Refining an antibody against a Pseudomonas DUF3077 protein

The target was a DUF3077 domain-containing protein from Pseudomonas, possibly one domain of it: MPNLKNLKTTGTTTFGRYGQDDHLFRVSPDIPISLALEYASNLLKCANTLALDIAMGEGSAQAAWSAWYLGEMAKALTDDVSLALAEHGVD

The starting binder was an antibody Fv: VH: EVQLVESGGGLVQPGGSLRLSCAASGFTFSLYEMSWVRQAPGKGPEWVANIGLYGYFTHYVDSVKGRFTISRDNAKNSLYLQMNSLRAEDTAVYYCARESIFGFSYDYWGQGTLVTVSS VL: DIQMTQSPSSLSASVGDRVTVTCRASEFGRRLRNWYQQKPGKAPKVLIYAVSNLQSGVPSRFSGSGSGTDFTLTISSLQPEDFATYYCQQHYFWTSTFGQGTKLEIK

Co-folded model of the target and the binder:
Amino acid sequence: MPNLKNLKTTGTTTFGRYGQDDHLFRVSPDIPISLALEYASNLLKCANTLALDIAMGEGSAQAAWSAWYLGEMAKALTDDVSLALAEHGVD
Amino acid sequence: EVQLVESGGGLVQPGGSLRLSCAASGFTFSLYEMSWVRQAPGKGPEWVANIGLYGYFTHYVDSVKGRFTISRDNAKNSLYLQMNSLRAEDTAVYYCARESIFGFSYDYWGQGTLVTVSS
Amino acid sequence: DIQMTQSPSSLSASVGDRVTVTCRASEFGRRLRNWYQQKPGKAPKVLIYAVSNLQSGVPSRFSGSGSGTDFTLTISSLQPEDFATYYCQQHYFWTSTFGQGTKLEIK
Repeated sequence: MPNLKNLKTTGTTTFGRYGQDDHLFRVSPDIPISLALEYASNLLKCANTLALDIAMGEGSAQAAWSAWYLGEMAKALTDDVSLALAEHGVD
Repeated sequence: EVQLVESGGGLVQPGGSLRLSCAASGFTFSLYEMSWVRQAPGKGPEWVANIGLYGYFTHYVDSVKGRFTISRDNAKNSLYLQMNSLRAEDTAVYYCARESIFGFSYDYWGQGTLVTVSS
Repeated sequence: DIQMTQSPSSLSASVGDRVTVTCRASEFGRRLRNWYQQKPGKAPKVLIYAVSNLQSGVPSRFSGSGSGTDFTLTISSLQPEDFATYYCQQHYFWTSTFGQGTKLEIK
């Protein structure tokens, strides 16, 4: 097994689609995967809080869009980490 | 049987330092954000600090920022609070609190350790 | 910063009574509003999370409700073990704010 705390993000995952197959953002390469996952956890916590606000009738269209963007960022981080794990033979 | 056991409290003079520890067992420690929450005599609880799953991100209440440092060691299932430049208003029972898996509440608390800051 | 104001500060009631404790947040818009029970010499214990959800293992006589800035904890039929101080809390991302407490005493 590779030493997981030494694995880094690949930097190949993009997000922030602006029409065609083009994206505005990319996960930065060479970030420790534990940091990337902790950041993704923070993003999902924010998104879930906003989603709960909306479900309880205390949200807005702006809150819904914010939750969506936060989710997109978190997904990109986890996808990039999954690629890093796969490239080093970790299933 | 989730258990959180705090230690390291005691009597200290203003300006002094203490290091609190919290030993966790009965759950996978690295899956949970952790907080320190304190409660002054006769008062309600006050959140002090939070730490993310691997310790990359920390948050502090303004009154302790720059004086207290939260840390964790996932290999030892332990949470720490280094308290420097202590003041009388830091006198409280300090609780180790586990944030629920989705971050909605503090679902488990230790029994607390008393910190008394007085001349 | 949000402030959480509880009413009443203390309350005396008899076993079997219906008891209601109220909490008011100074700001609209945050939804992780929880209730904790604390007995003397013990740590707080969560009863209700996210306004109305009963924590596992908590008796069904406890319930929560509310919206906007006002929310309540209700005990439908007070039992002797319910002597405690009750705290409301807003848990917002990485931080939280607690109310000042309501002490429930049985006559």

Every structure here was modelled, and every binding verdict came from a computed assessment of the interface, not a measurement. Numbering is sequential along each chain. H: and L: mark the antibody's heavy and light chains, and target residues have no prefix.

The starting design lay along a mostly helical stretch of the target. In CDR-H2, H:Y54, H:Y56 and H:F57 covered S34, L35, E38 and Y39, and the loop made backbone hydrogen bonds to E38. H:E33 and H:E99 formed salt bridges with K45. In CDR-L3, L:F93 and L:W94 rested against N42, C46 and T49, while other light-chain residues reached L52, M56 and E58.

1. Once H:Y54->D and L:F28->V were introduced, the antibody became a far weaker predicted binder. H:Y54 had rested on S34 and made a backbone hydrogen bond to E38, while L:F28 in CDR-L1 had leaned on E58. The variant could not be placed reliably. Losing two rings and bringing a negative charge near E38 were both plausible causes, and the starting design was kept.

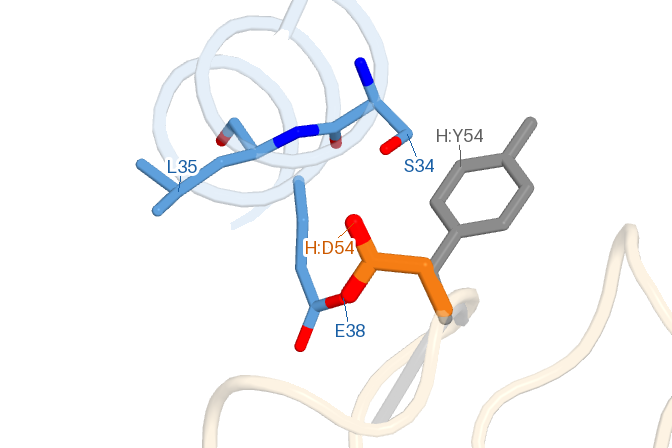
H:Y54->D near target S34, L35 and E38, laid onto the earlier pose, with the old side chain gray, the new one orange and target residues blue. These views use one predicted model apiece and draw its polar contacts as dashes; some don't hold up in repeat predictions, and the text doesn't count them.

2. The predicted grip of the H:L53->Q variant on the target tightened. In CDR-H2, leucine had only grazed E38 and S41, whereas glutamine formed a hydrogen bond with S41. An amide probably suited this polar patch better than a hydrocarbon side chain. This became the best design so far.

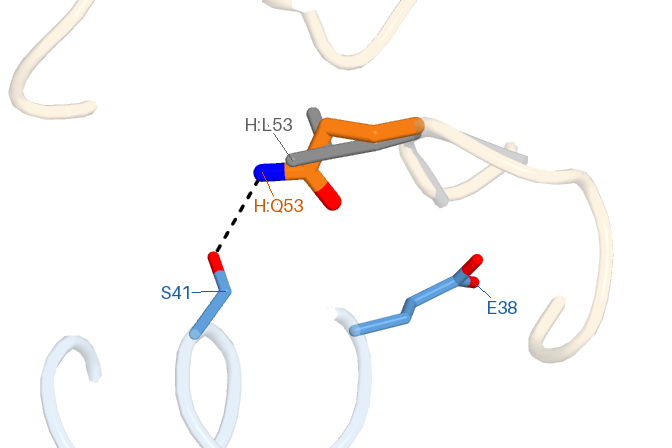
H:L53->Q beside target E38 and S41.

3. With H:Y54->D and L:R31->S, the computed verdict for binding was severe impairment. H:Y54 had packed against S34 and E38, and L:R31 in CDR-L1 had formed salt bridges with D53 and E58. No dependable pose emerged, and both substitutions were dropped. The aspartate it shared with design 1 was a natural suspect, although it was never tested alone.

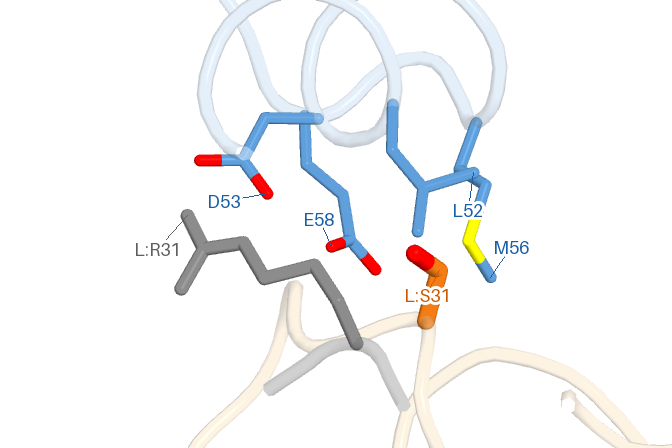
L:R31->S near target L52, D53, M56 and E58, laid onto the earlier pose.

4. Carrying H:Y56->D and L:L32->I, the binder was predicted to attach far less firmly. H:Y56 had hydrogen-bonded to S34 and covered S34, L35 and E38, while L:L32 had touched L52. The model found no convincing placement, so the pair was discarded. Trading a broad ring for a carboxylate beside E38 seemed the harsher change, though the isoleucine could have contributed.

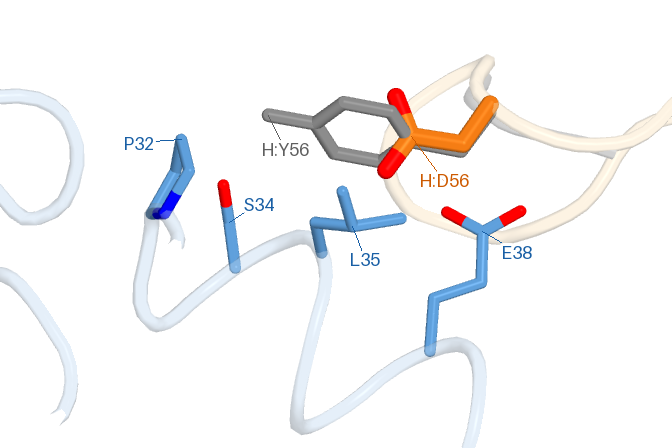
H:Y56->D near target P32, S34, L35 and E38, laid onto the earlier pose.

5. The variant with H:G52->P, H:Y54->F and H:G55->R was expected to bind far less tightly than the best design so far. H:G52 had skimmed E38, H:Y54 had packed on S34 and E38, and the backbone of H:G55 had hydrogen-bonded to E38. The new pose was too uncertain to interpret. Glycine allows backbone angles that other residues resist, so replacing two may have distorted CDR-H2. Nothing was carried forward.

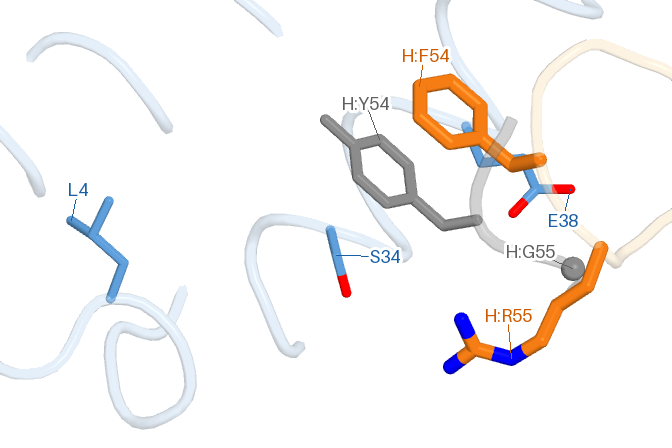
H:Y54->F and H:G55->R near target L4, S34 and E38.

6. Once H:F102->Q, L:R31->T and L:F93->Y were introduced, the antibody became a tighter predicted binder. Threonine gave up the arginine's salt bridges but made side-chain and backbone hydrogen bonds to D53 and packed against D53, M56 and E58. L:Y93 kept the phenylalanine's contacts. In CDR-H3, H:Q102 brushed K45, where phenylalanine had made no lasting contact, while L:W94 lost its packing on K45. The threonine's close fit was an attractive explanation, but its effect was not isolated. All three were carried forward.

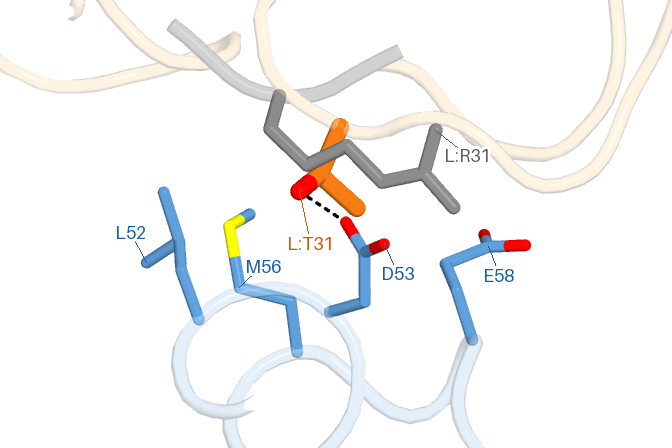
L:R31->T among target L52, D53, M56 and E58.

7. The modelled grip of the variant with H:Y54->Q, L:T31->P and L:Y93->D loosened. H:Q54 kept the backbone bond to E38 but lost the ring's packing. L:P31, with neither a hydroxyl nor a backbone NH, packed on L52 and D53 without hydrogen bonding. L:D93 exchanged packing on C46 and T49 for a hydrogen bond to T49. Any of these losses could have mattered, and design 6 stayed ahead.

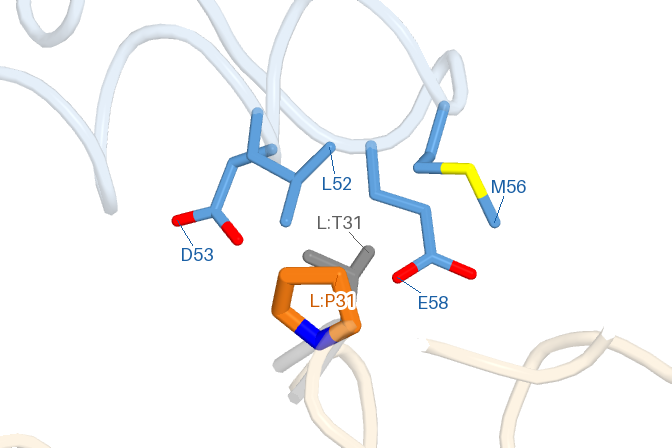
L:T31->P beside target L52, D53, M56 and E58.

8. For H:F57->I, the predicted verdict was impairment. Isoleucine retained the contacts with E38 and Y39 but no longer reached L35, and L:W94 lost its packing on N42. Being hydrophobic was apparently not enough here, since the longer, flat ring spanned more of the helix. Phenylalanine was kept.

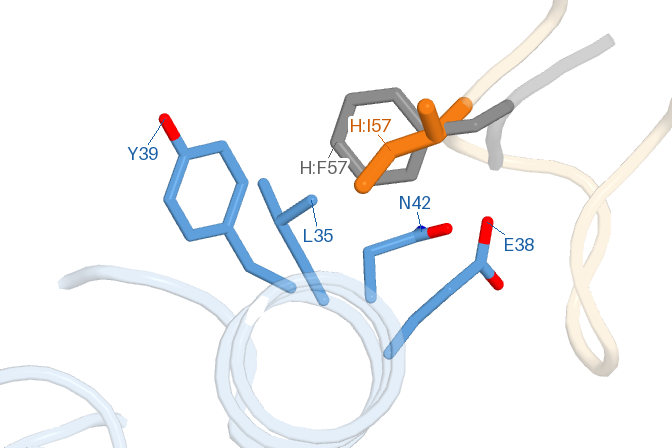
H:F57->I beside target L35, E38, Y39 and N42.

9. Carrying H:S105->Y, the binder was expected to attach with about equal firmness. Neither residue at this CDR-H3 position made steady contact with the target. Neighbouring H:F104 gained packing on N48, while L:T31 lost packing on D53. The added ring seemed to have nothing to grip and was not adopted.

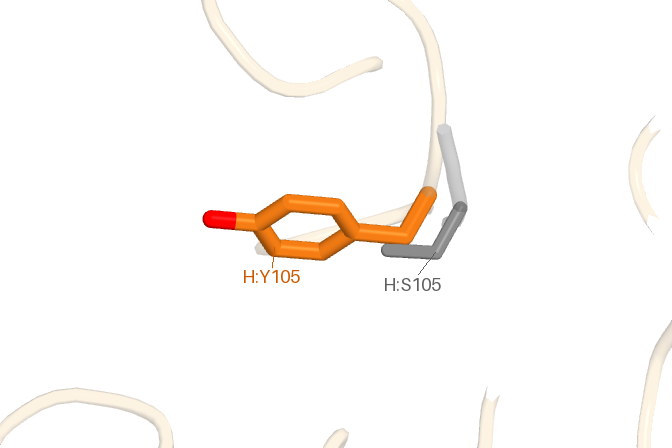
H:S105->Y, with no target residue close enough to be drawn.

10. The L:L32->F variant was predicted to bind about as well as the best design so far. Leucine had packed on T49, phenylalanine reached L52 too, and L:W94 regained K45. However, L:T31 lost its backbone bond to D53 and its packing on E58, and the framework residue L:G68 lost its backbone bond to E58. Gains and losses may have cancelled, and design 6 remained the reference.

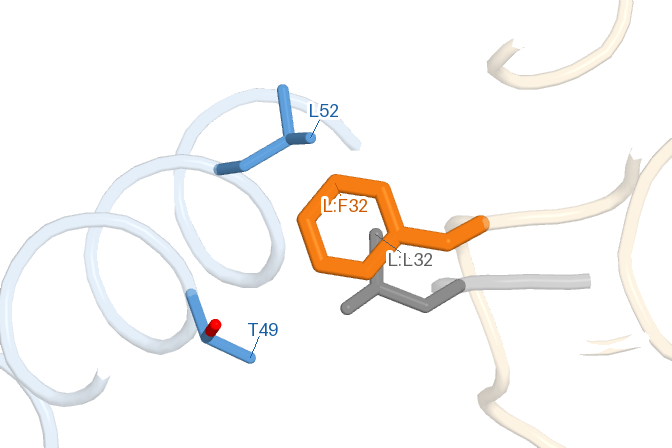
L:L32->F beside target T49 and L52.

11. Once L:R30->S and L:L32->A were introduced, the antibody became a tighter binder in the prediction. Arginine had only grazed D53, and serine lightly touched T49 and D53. Alanine gave up packing on T49 and merely brushed L52. The gains appeared elsewhere, as L:F28 packed on D53 and E58, and H:F104 on N48. Trimming CDR-L1 may have let these rings settle closer. The pair was carried forward as the best design so far.

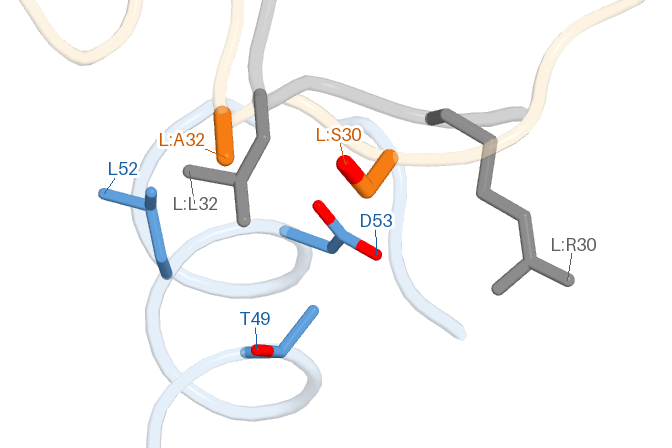
L:R30->S and L:L32->A near target T49, L52 and D53.

12. With H:G55->Y, H:F57->K and L:S30->E, the predicted grip loosened drastically. H:G55 and H:F57 had both made backbone bonds to E38, the ring had covered L35, E38 and Y39, and L:S30 had sat near D53. No trustworthy pose remained. Crowding in CDR-H2, loss of the ring and repulsion from D53 were all possible causes. The set was discarded.

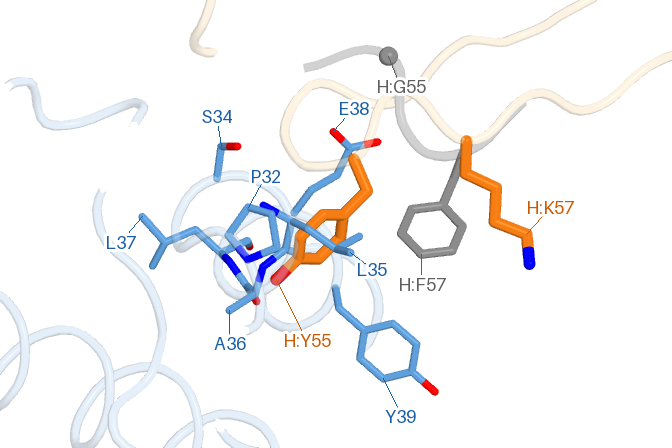
H:F57->K and H:G55->Y near target S34, L35, E38 and Y39, laid onto the earlier pose.

13. For H:Y54->F, the computed verdict was essentially no change. Phenylalanine preserved the packing on S34 and E38 and the backbone bond to E38, suggesting that the hydroxyl was dispensable. This also pointed to the glycine replacements as the likelier trouble in design 5. Tyrosine was retained.

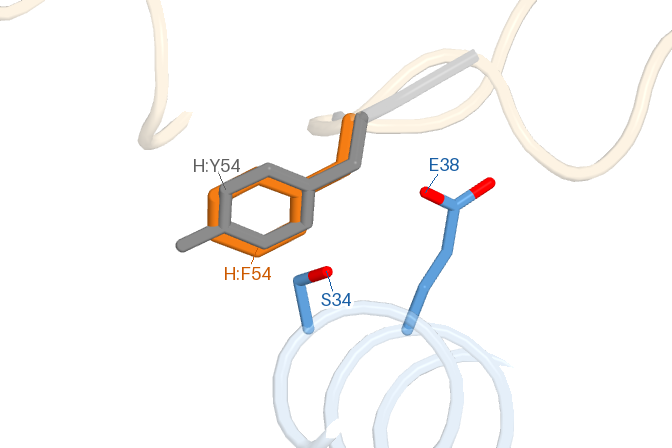
H:Y54->F beside target S34 and E38.

14. Carrying L:W94->L, the binder was predicted to attach less firmly. Tryptophan had spread across N42, K45 and C46, whereas leucine held no steady contact. Neighbouring L:Y93 gained packing on K45 but lost it on T49. Leucine was probably too small to replace the indole, which was kept.

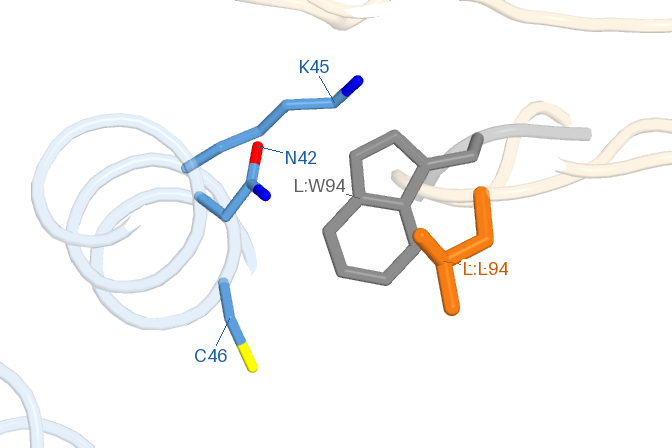
L:W94->L near target N42, K45 and C46.

15. The variant with H:G55->E and L:F28->L was expected to bind less tightly than the best design so far. H:E55 preserved the backbone bond to E38 but brought a like charge near it. L:L28 lost the ring's packing on D53 and E58. Either could have explained the decline, and neither was kept.

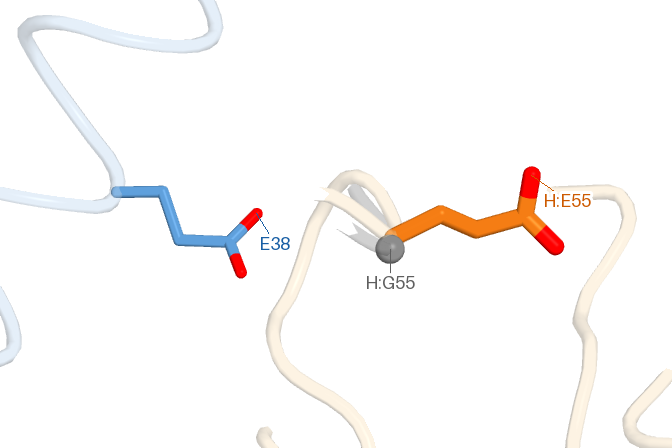
H:G55->E beside target E38.

16. Once H:G55->P, L:F28->Q and L:Y93->I were introduced, the antibody became a far weaker predicted binder. Proline removed the backbone NH at a position bonded to E38. The other substitutions removed the rings that had rested on D53 and E58 and on C46 and T49. Without a reliable pose, the causes could not be separated, and the variant was dropped.

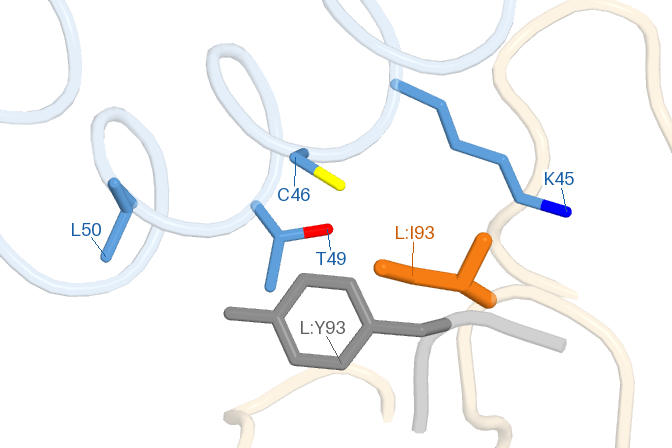
L:Y93->I near target K45, C46, T49 and L50.

The best design overall was design 11, carrying H:L53->Q, H:F102->Q, L:R30->S, L:R31->T, L:L32->A and L:F93->Y. It was predicted to bind far better than the start, with moderate confidence in its modelled interface.

Its sequence was: VH: EVQLVESGGGLVQPGGSLRLSCAASGFTFSLYEMSWVRQAPGKGPEWVANIGQYGYFTHYVDSVKGRFTISRDNAKNSLYLQMNSLRAEDTAVYYCARESIQGFSYDYWGQGTLVTVSS VL: DIQMTQSPSSLSASVGDRVTVTCRASEFGSTARNWYQQKPGKAPKVLIYAVSNLQSGVPSRFSGSGSGTDFTLTISSLQPEDFATYYCQQHYYWTSTFGQGTKLEIK

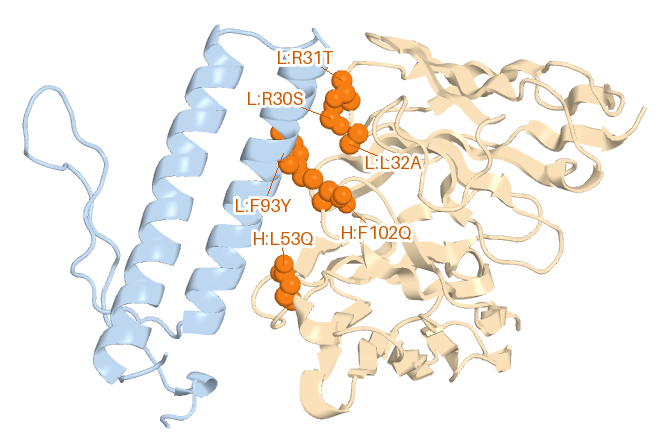
The final complex, with the target pale blue, the binder pale orange and side chains that differ from the start as orange spheres.

Against this target, the predictions favored aromatic cover along the helix and well-placed polar partners. Around S34 to Y39, that meant tyrosine or phenylalanine at H:54, together with H:Y56 and H:F57, in a loop hydrogen-bonded to E38. H:Q53 supplied an amide for S41. Farther along, L:Y93 and L:W94 covered N42, K45, C46 and T49. The salt bridges from H:E33 and H:E99 to K45 were still present, though never tested. Toward D53 and E58, the favored combination was small residues at L:30, L:31 and L:32, with L:T31 hydrogen bonding and L:F28 packing alongside.

The predictions disfavored aliphatic replacements for H:F57 and L:W94, each tested alone. Acidic residues near E38 and replacements of H:G55 also appeared worth avoiding, although that evidence came only from combined substitutions. Extra bulk at H:105 or L:32 brought no predicted gain.